# Mutations in a minibinder against an Asp23/Gls24 family protein

The starting design was a 71-residue minibinder that lay along a helical face and a strand edge of its target, an Asp23/Gls24 family envelope stress response protein from Bacillaceae. All structures and binding effects described here came from computation rather than measurement.

Target sequence: MPIQLLEDGHLHIKEKVIIDLIYFSLQKHYPYIKPYSEWKKRVRNSLNPNEKYGILVEVKKETLELDVSLSILYGTDIRYLSNKVQHFIKNEIEKCTGFVVERVGIKIEDVHFDD

Starting design: NKPKEYVLLIFVDEDEDDVDSIYDLIREYISIARAVAKSGKNLKAFQKLNRKQEKLKKSGKKIGEIKVTLN

Predicted structure:
């Protein structure tokens, strides 16, 4: 569980909250991309509990390392989108939580078509 | 000599799927928890949110957990 030391106490935010923050912020700001696992509709109950929606959060010392697997809309500029999403996720998480994000890995696993 | 610990369990209604509402809820809870950890202020707001969340615990789905430990 990631911990942030502050003036009068410690803040602990469960990894699942960080995963959900990433997921919903992407849904709000990048509706043409989807987390990979949701798009594939795989069985999730037997998988790593620190991974949901194709989003993995790892705590390294006092920083976060994030890995996000996505399904993108056909015709999207992958290189441009990946750079924008990386910066967006880093800034959003650092702004909202105060945790330092050391790395955001983006992996394009699949391509989907608009329904 | 023991630090005080406050836990906020984050619940939404079972059928809640409004992205903006869930996103705003998570951000609000984190913001209040950070304020409590920074200065001890807003503890009443934090406790009020905790009471609201306890009502949702029976009928809702858990989406997360935030903990504040005060010195």
């Amino acid at each position: 569980m990631p911990i942030q030391l502050l003036e009068d106490g410690h803040l602990h935010i469960k990894e699942k909250v960080i995963i959900d923050l990433i997921y919903f912020s992407l849904q709000k700001h990048y509706p043409y991309i989807k987390p990979y696992s949701e798009w594939k509709k795989r069985v999730r109950n037997s998988l790593n509990p620190n991974e949901k929606y194709g989003i993995l959060v790892e705590v390294k010392k006092e920083t976060l390392e994030l890995d996000v697997s996505l399904s993108i809309l056909y015709g999207t500029d992958i290189r441009y989108l990946s750079n924008k999403v990386q910066h967006f996720i880093k800034n959003e998480i650092e702004k909202c939580t105060g945790f330092v994000v050391e790395r955001v890995g983006i992996k394009i696993e699949d391509v989907h078509f608009d329904d | 000599n023991k630090p005080k610990e406050y836990v906020l369990l984050i619940f939404v209604d079972e059928d809640e799927d409004d992205v903006d509402s869930i996103y705003d809820l998570i951000r609000e809870y984190i913001s209040i928890a950070r304020a409590v950890a920074k200065s001890g202020k807003n503890l009443k707001a934090f406790q009020k949110l905790n009471r609201k969340q306890e009502k949702l615990k029976k009928s809702g789905k858990k989406i997360g957990e935030i903990k504040v430990t005060l010195n």

The binder's first helix ran across the target, with V19, I22, Y23 and I26 gathered around target F24. Farther along, binder I30 and R34 met target T97, and binder A37 and K38 reached target L6 and D8. The binder's second strand and tail paired with the target through backbone hydrogen bonds, from E65, K67, T69 and N71 to target K14, H12, H10 and D8, respectively.

Each mutant was made from, and compared with, the incumbent, the best design up to that point.

## Mutant 1

Changing I to V at position 10 and R to Q at position 27 was computed to be unfavorable. In the first strand, the shorter valine lost isoleucine's contact with target V17. In the first helix, glutamine still rested against target C96, but the salt bridge from binder D20 to target K28 disappeared. Either mutation could have been responsible.

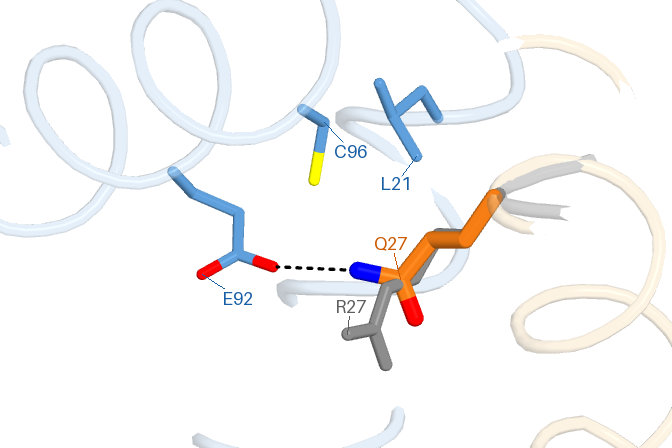
R to Q at position 27 near target L21, E92 and C96, with the old side chain gray, the new one orange and target residues blue. In every panel, a dashed line is a polar contact in that particular model; the text goes by what most predictions agree on, which may be fewer bonds.

## Mutant 2

With K to P at position 2 and I to L at position 63, the design came out ahead in the prediction and became the incumbent. Loop position 2 had no lasting target contact before or after, and strand position 63 kept its backbone hydrogen bond to target K16. These contacts did not explain the gain.

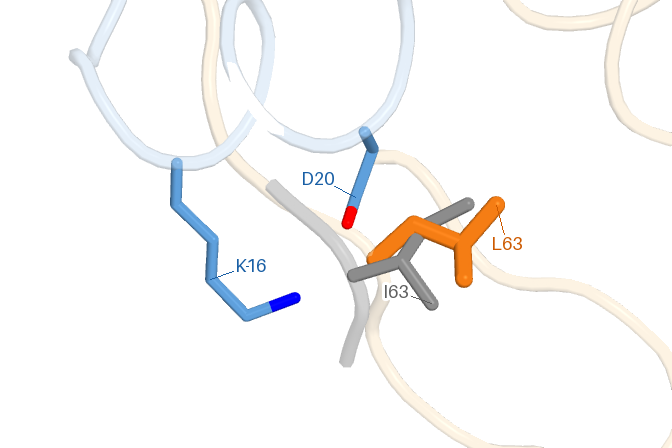
I to L at position 63, with target K16 and D20.

## Mutant 3

K to Y at position 62 was expected to give a stronger binder and was carried forward. In the second strand, lysine had only grazed target K16, whereas tyrosine packed against it. Replacing a positive charge with an aromatic ring plausibly suited this neighboring lysine. Binder A37 also gained contact with target L11, while binder L63 lost its hydrogen bond to K16.

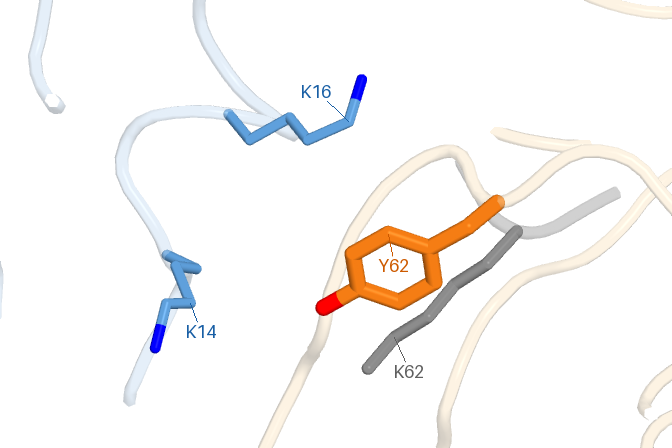
K to Y at position 62, with target K14 and K16.

## Mutant 4

The combination of L to P at position 9 and L to K at position 25 was computed to be favorable, and both were retained. Neither position, in the first strand and first helix respectively, steadily touched the target, so any effect was probably indirect. Binder R34 and N71 gained hydrogen bonds to the backbone of target K95 and D8, respectively. Binder I30 lost contact with target V17, as did binder Y62 with target K16.

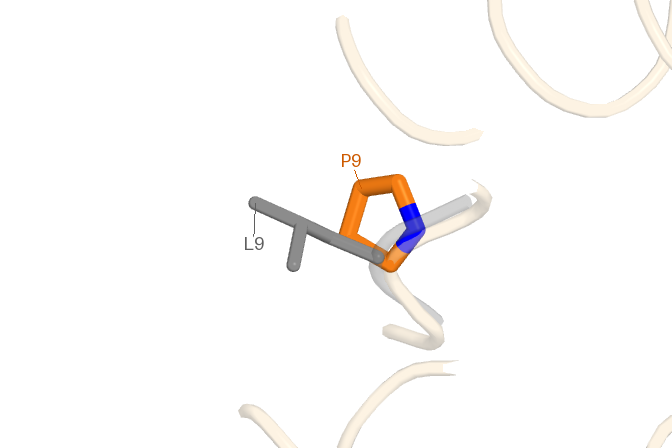
L to P at position 9, with no target residue near enough to draw.

## Mutant 5

E to I at position 65 left predicted binding about the same and was not adopted. Isoleucine gave up glutamate's packing against target K14 but preserved the backbone hydrogen bond, suggesting that strand pairing mattered more here than the acidic side chain.

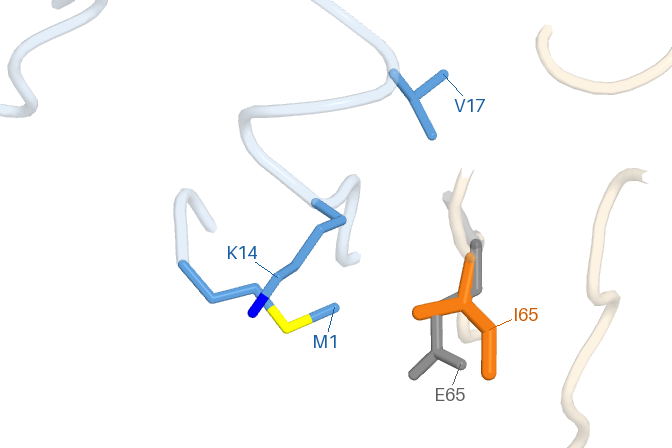
E to I at position 65, with target M1, K14 and V17.

## Mutant 6

Pairing V to I at position 12 with E to I at position 65 came out level with the incumbent in the prediction, so neither was kept. Position 12, in the first strand, stayed clear of the target, and position 65 again retained only its backbone bond to target K14. Binder R34 lost its hydrogen bond to target K95 at no apparent cost.

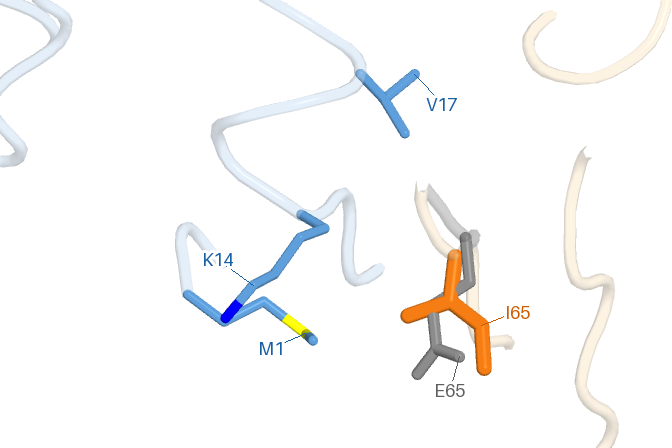
E to I at position 65, shown with target M1, K14 and V17.

## Mutant 7

A mutant carrying K to Y at position 38 and E to D at position 65 was expected to be a weaker binder. Helix position 38 kept its backbone bond to target D8, and aspartate kept both the backbone bond and the packing with target K14. The contacts left the decline unexplained, although removing a positive charge near D8 or placing aspartate, a poor strand former, in the paired strand might have contributed.

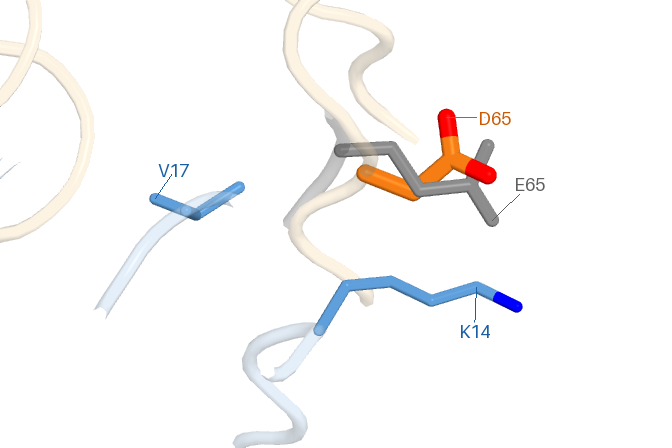
E to D at position 65, with target K14 and V17.

## Mutant 8

R to A at position 27 together with A to L at position 37 came out behind in the prediction. Alanine at 27 barely reached target C96, on which arginine had packed. Leucine at 37 added packing against target G9, H10 and L11 but lost the backbone bond to G9, and neighboring binder K38 lost its bond to target D8. The larger side chain may have pushed this end of the helix away from the target backbone, though its effect was not isolated.

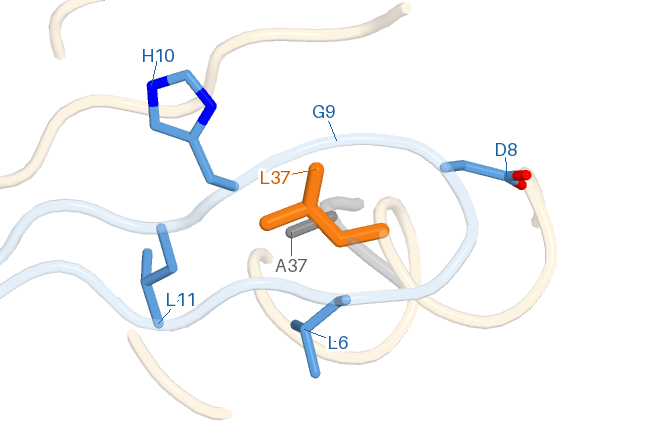
A to L at position 37, with target L6, D8, G9, H10 and L11.

## Mutant 9

V to S at position 19 was computed to be roughly neutral and was set aside. Valine had packed against target F24, Q27 and K28, while serine touched only F24. The extra nonpolar surface at this end of the helix apparently added little.

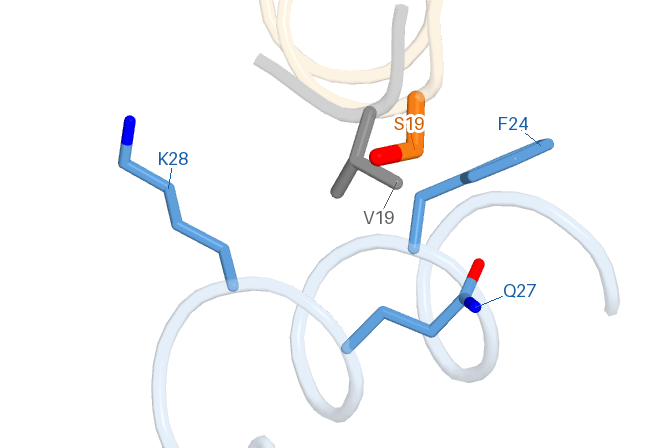
V to S at position 19, with target F24, Q27 and K28.

## Mutant 10

Y to A at position 23 was expected to yield a weaker binder. Tyrosine had packed among target L21, F24, S25, K28, H29 and E92 and hydrogen-bonded to E92; alanine retained only the F24 contact. Binder D24 replaced binder D20 in the salt bridge to target K28. This lone mutation suggested that the site needed a large side chain to fill it.

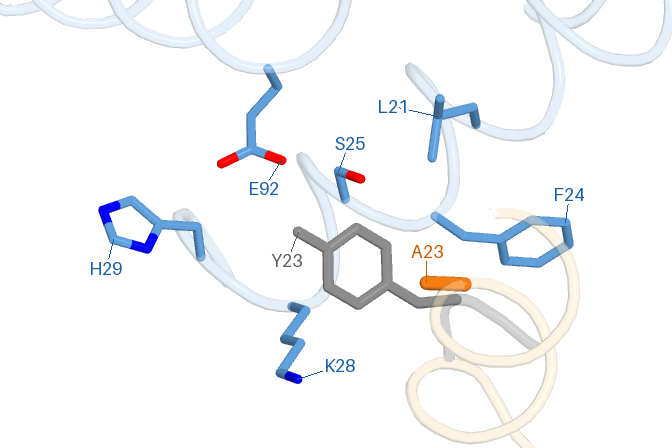
Y to A at position 23, with target L21, F24, S25, K28, H29 and E92.

## Mutant 11

Introducing I to V at position 30 and V to M at position 68 was computed to be strongly unfavorable. At helix position 30, valine kept contact with target T97 but touched C96 in place of I13. Strand position 68 only brushed target H10 and L11, before and after. Binder K38 and N71 each lost a hydrogen bond to target D8. Poorer nonpolar filling at 30 or crowding by methionine at 68 could have shifted the interface.

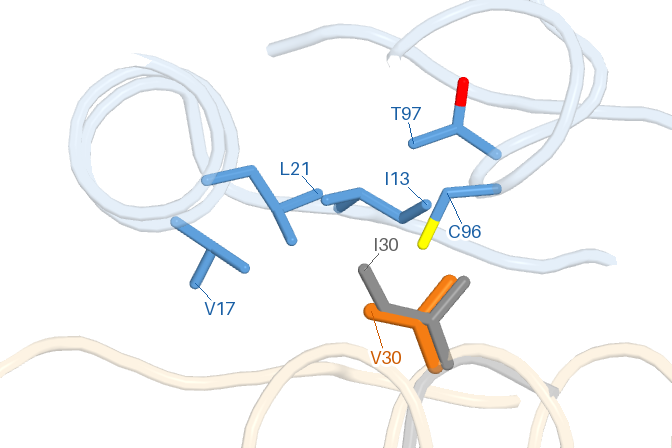
I to V at position 30, with target I13, V17, L21, C96 and T97.

## Mutant 12

Predicted binding scarcely moved with I to V at position 22 and A to K at position 45, and the incumbent stood. Valine still packed on target F24, so the smaller branched side chain seemed sufficient. Position 45, in the second helix, made no steady target contact in either form.

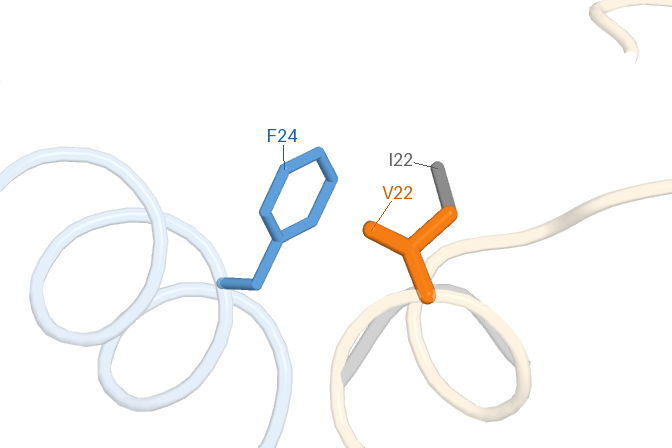
I to V at position 22, with target F24.

## Mutant 13

The design with A to D at position 37 and L to A at position 70 came out behind in the prediction. Aspartate hydrogen-bonded to the backbone of target H10 and packed on H10 and L11, but lost alanine's contact with target L6 and backbone bonds to D8 and G9. Strand position 70 lost its faint contact with D8 and G9, and the backbone-to-backbone bonds from binder K38 and N71 to D8 disappeared. As with leucine, a larger residue at 37 may have fitted poorly, although the second mutation could also have contributed.

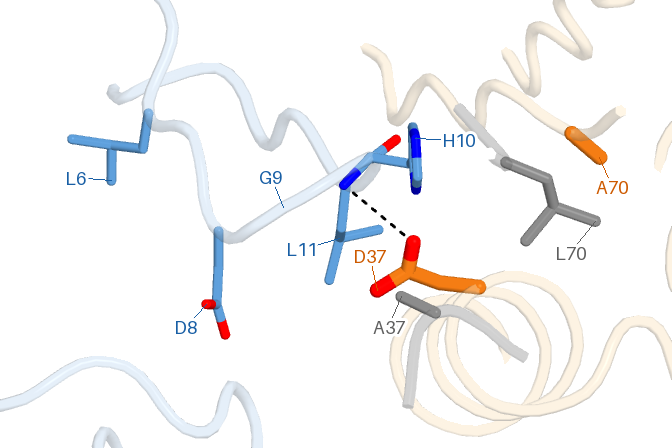
A to D at position 37 and L to A at position 70, with target L6, D8, G9, H10 and L11.

## Mutant 14

Y to Q at position 23 plus K to N at position 67 was computed to be unfavorable. Glutamine hydrogen-bonded to target S25, K28 and E92, but packed only on F24 and S25. Strand position 67 kept its backbone bond to target H12 while losing its packing there. Taken with the alanine mutant, this suggested that polar bonds could not replace the tyrosine ring, though position 67 may have shared the cost.

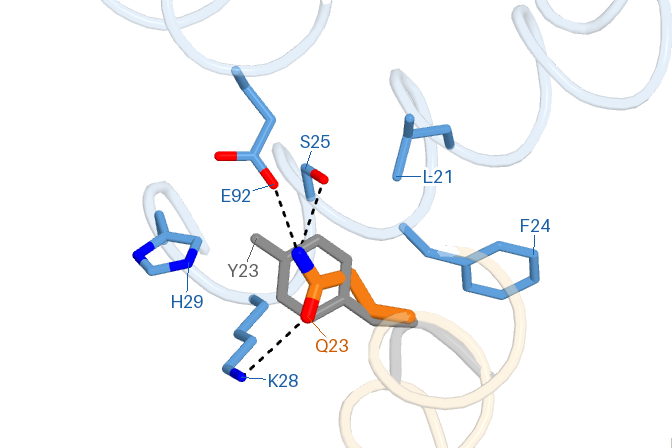
Y to Q at position 23, with target L21, F24, S25, K28, H29 and E92.

## Mutant 15

I to V at position 66 with N to Q at position 71 was expected to bind about as well as the incumbent and was not retained. Strand position 66 went from skimming target L11, H12 and I13 to packing on I13. The terminal glutamine lost asparagine's side-chain contacts with target D8 but kept the backbone pairing. These changes were either minor or offsetting.

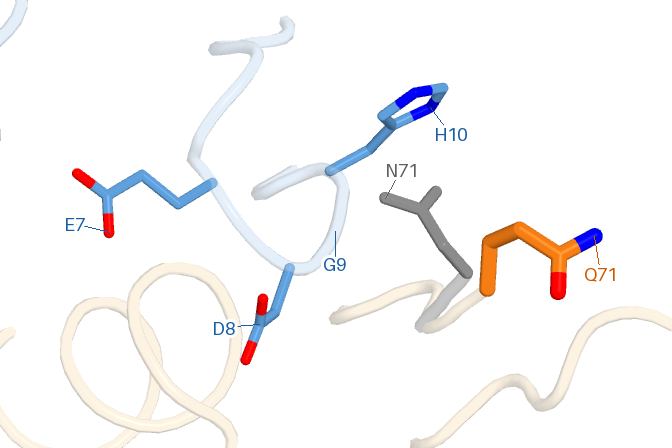
N to Q at position 71, with target E7, D8, G9 and H10.

## Mutant 16

E to L at position 28 made no appreciable difference in the prediction, leaving the incumbent in place. Neither side chain at this helix position held a target contact, consistent with the indifference to its charge.

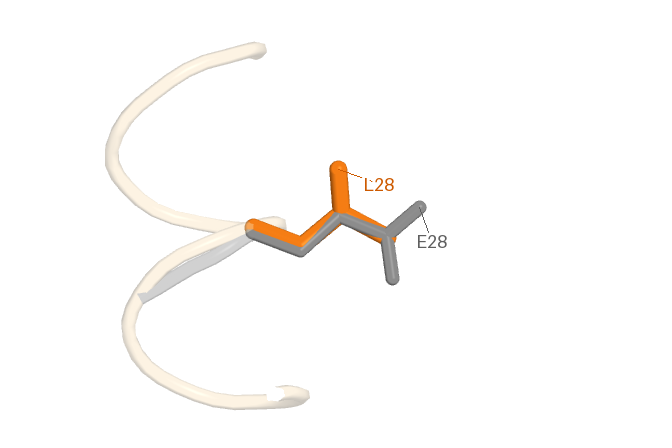
E to L at position 28, with no target residue within drawing range.

## Final design and target preferences

The best design was mutant 4, carrying K to P at position 2, L to P at 9, L to K at 25, K to Y at 62 and I to L at 63. It came out far ahead of the start in the prediction, with a confidently modelled interface. Of the mutated residues, only L63 ended with a steady target contact, against target D20, so direct contacts explained little of the gain.

Final design: NPPKEYVLPIFVDEDEDDVDSIYDKIREYISIARAVAKSGKNLKAFQKLNRKQEKLKKSGKYLGEIKVTLN

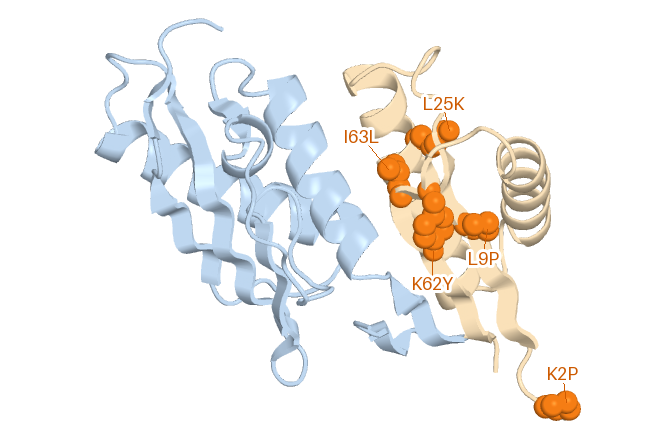
The final complex, with the target pale blue, the binder pale orange and side chains differing from the start as orange spheres.

The predictions favored a helix packed across the target's helical face, alongside a strand paired with its edge through binder positions 65, 67, 69 and 71. The clearest side-chain preference was for tyrosine at binder position 23, supplying a ring beside target F24 and a hydrogen bond to target E92. Tyrosine was also favored over lysine at 62, although its contact with target K16 did not persist.

Paired mutations suggested, less firmly, keeping isoleucine at 30 against target I13 and T97, a long side chain such as arginine at 27 against target C96, and a small alanine at 37 near target D8 and G9. Binder R34, against target L11 and T97, was never varied. Positions 19, 22 and 28 tolerated the substitutions tried, and 65 accepted isoleucine. On these predictions, a design should avoid shrinking positions 23, 27 and 30, adding bulk or charge at 37, or disrupting the backbone bonds around target D8.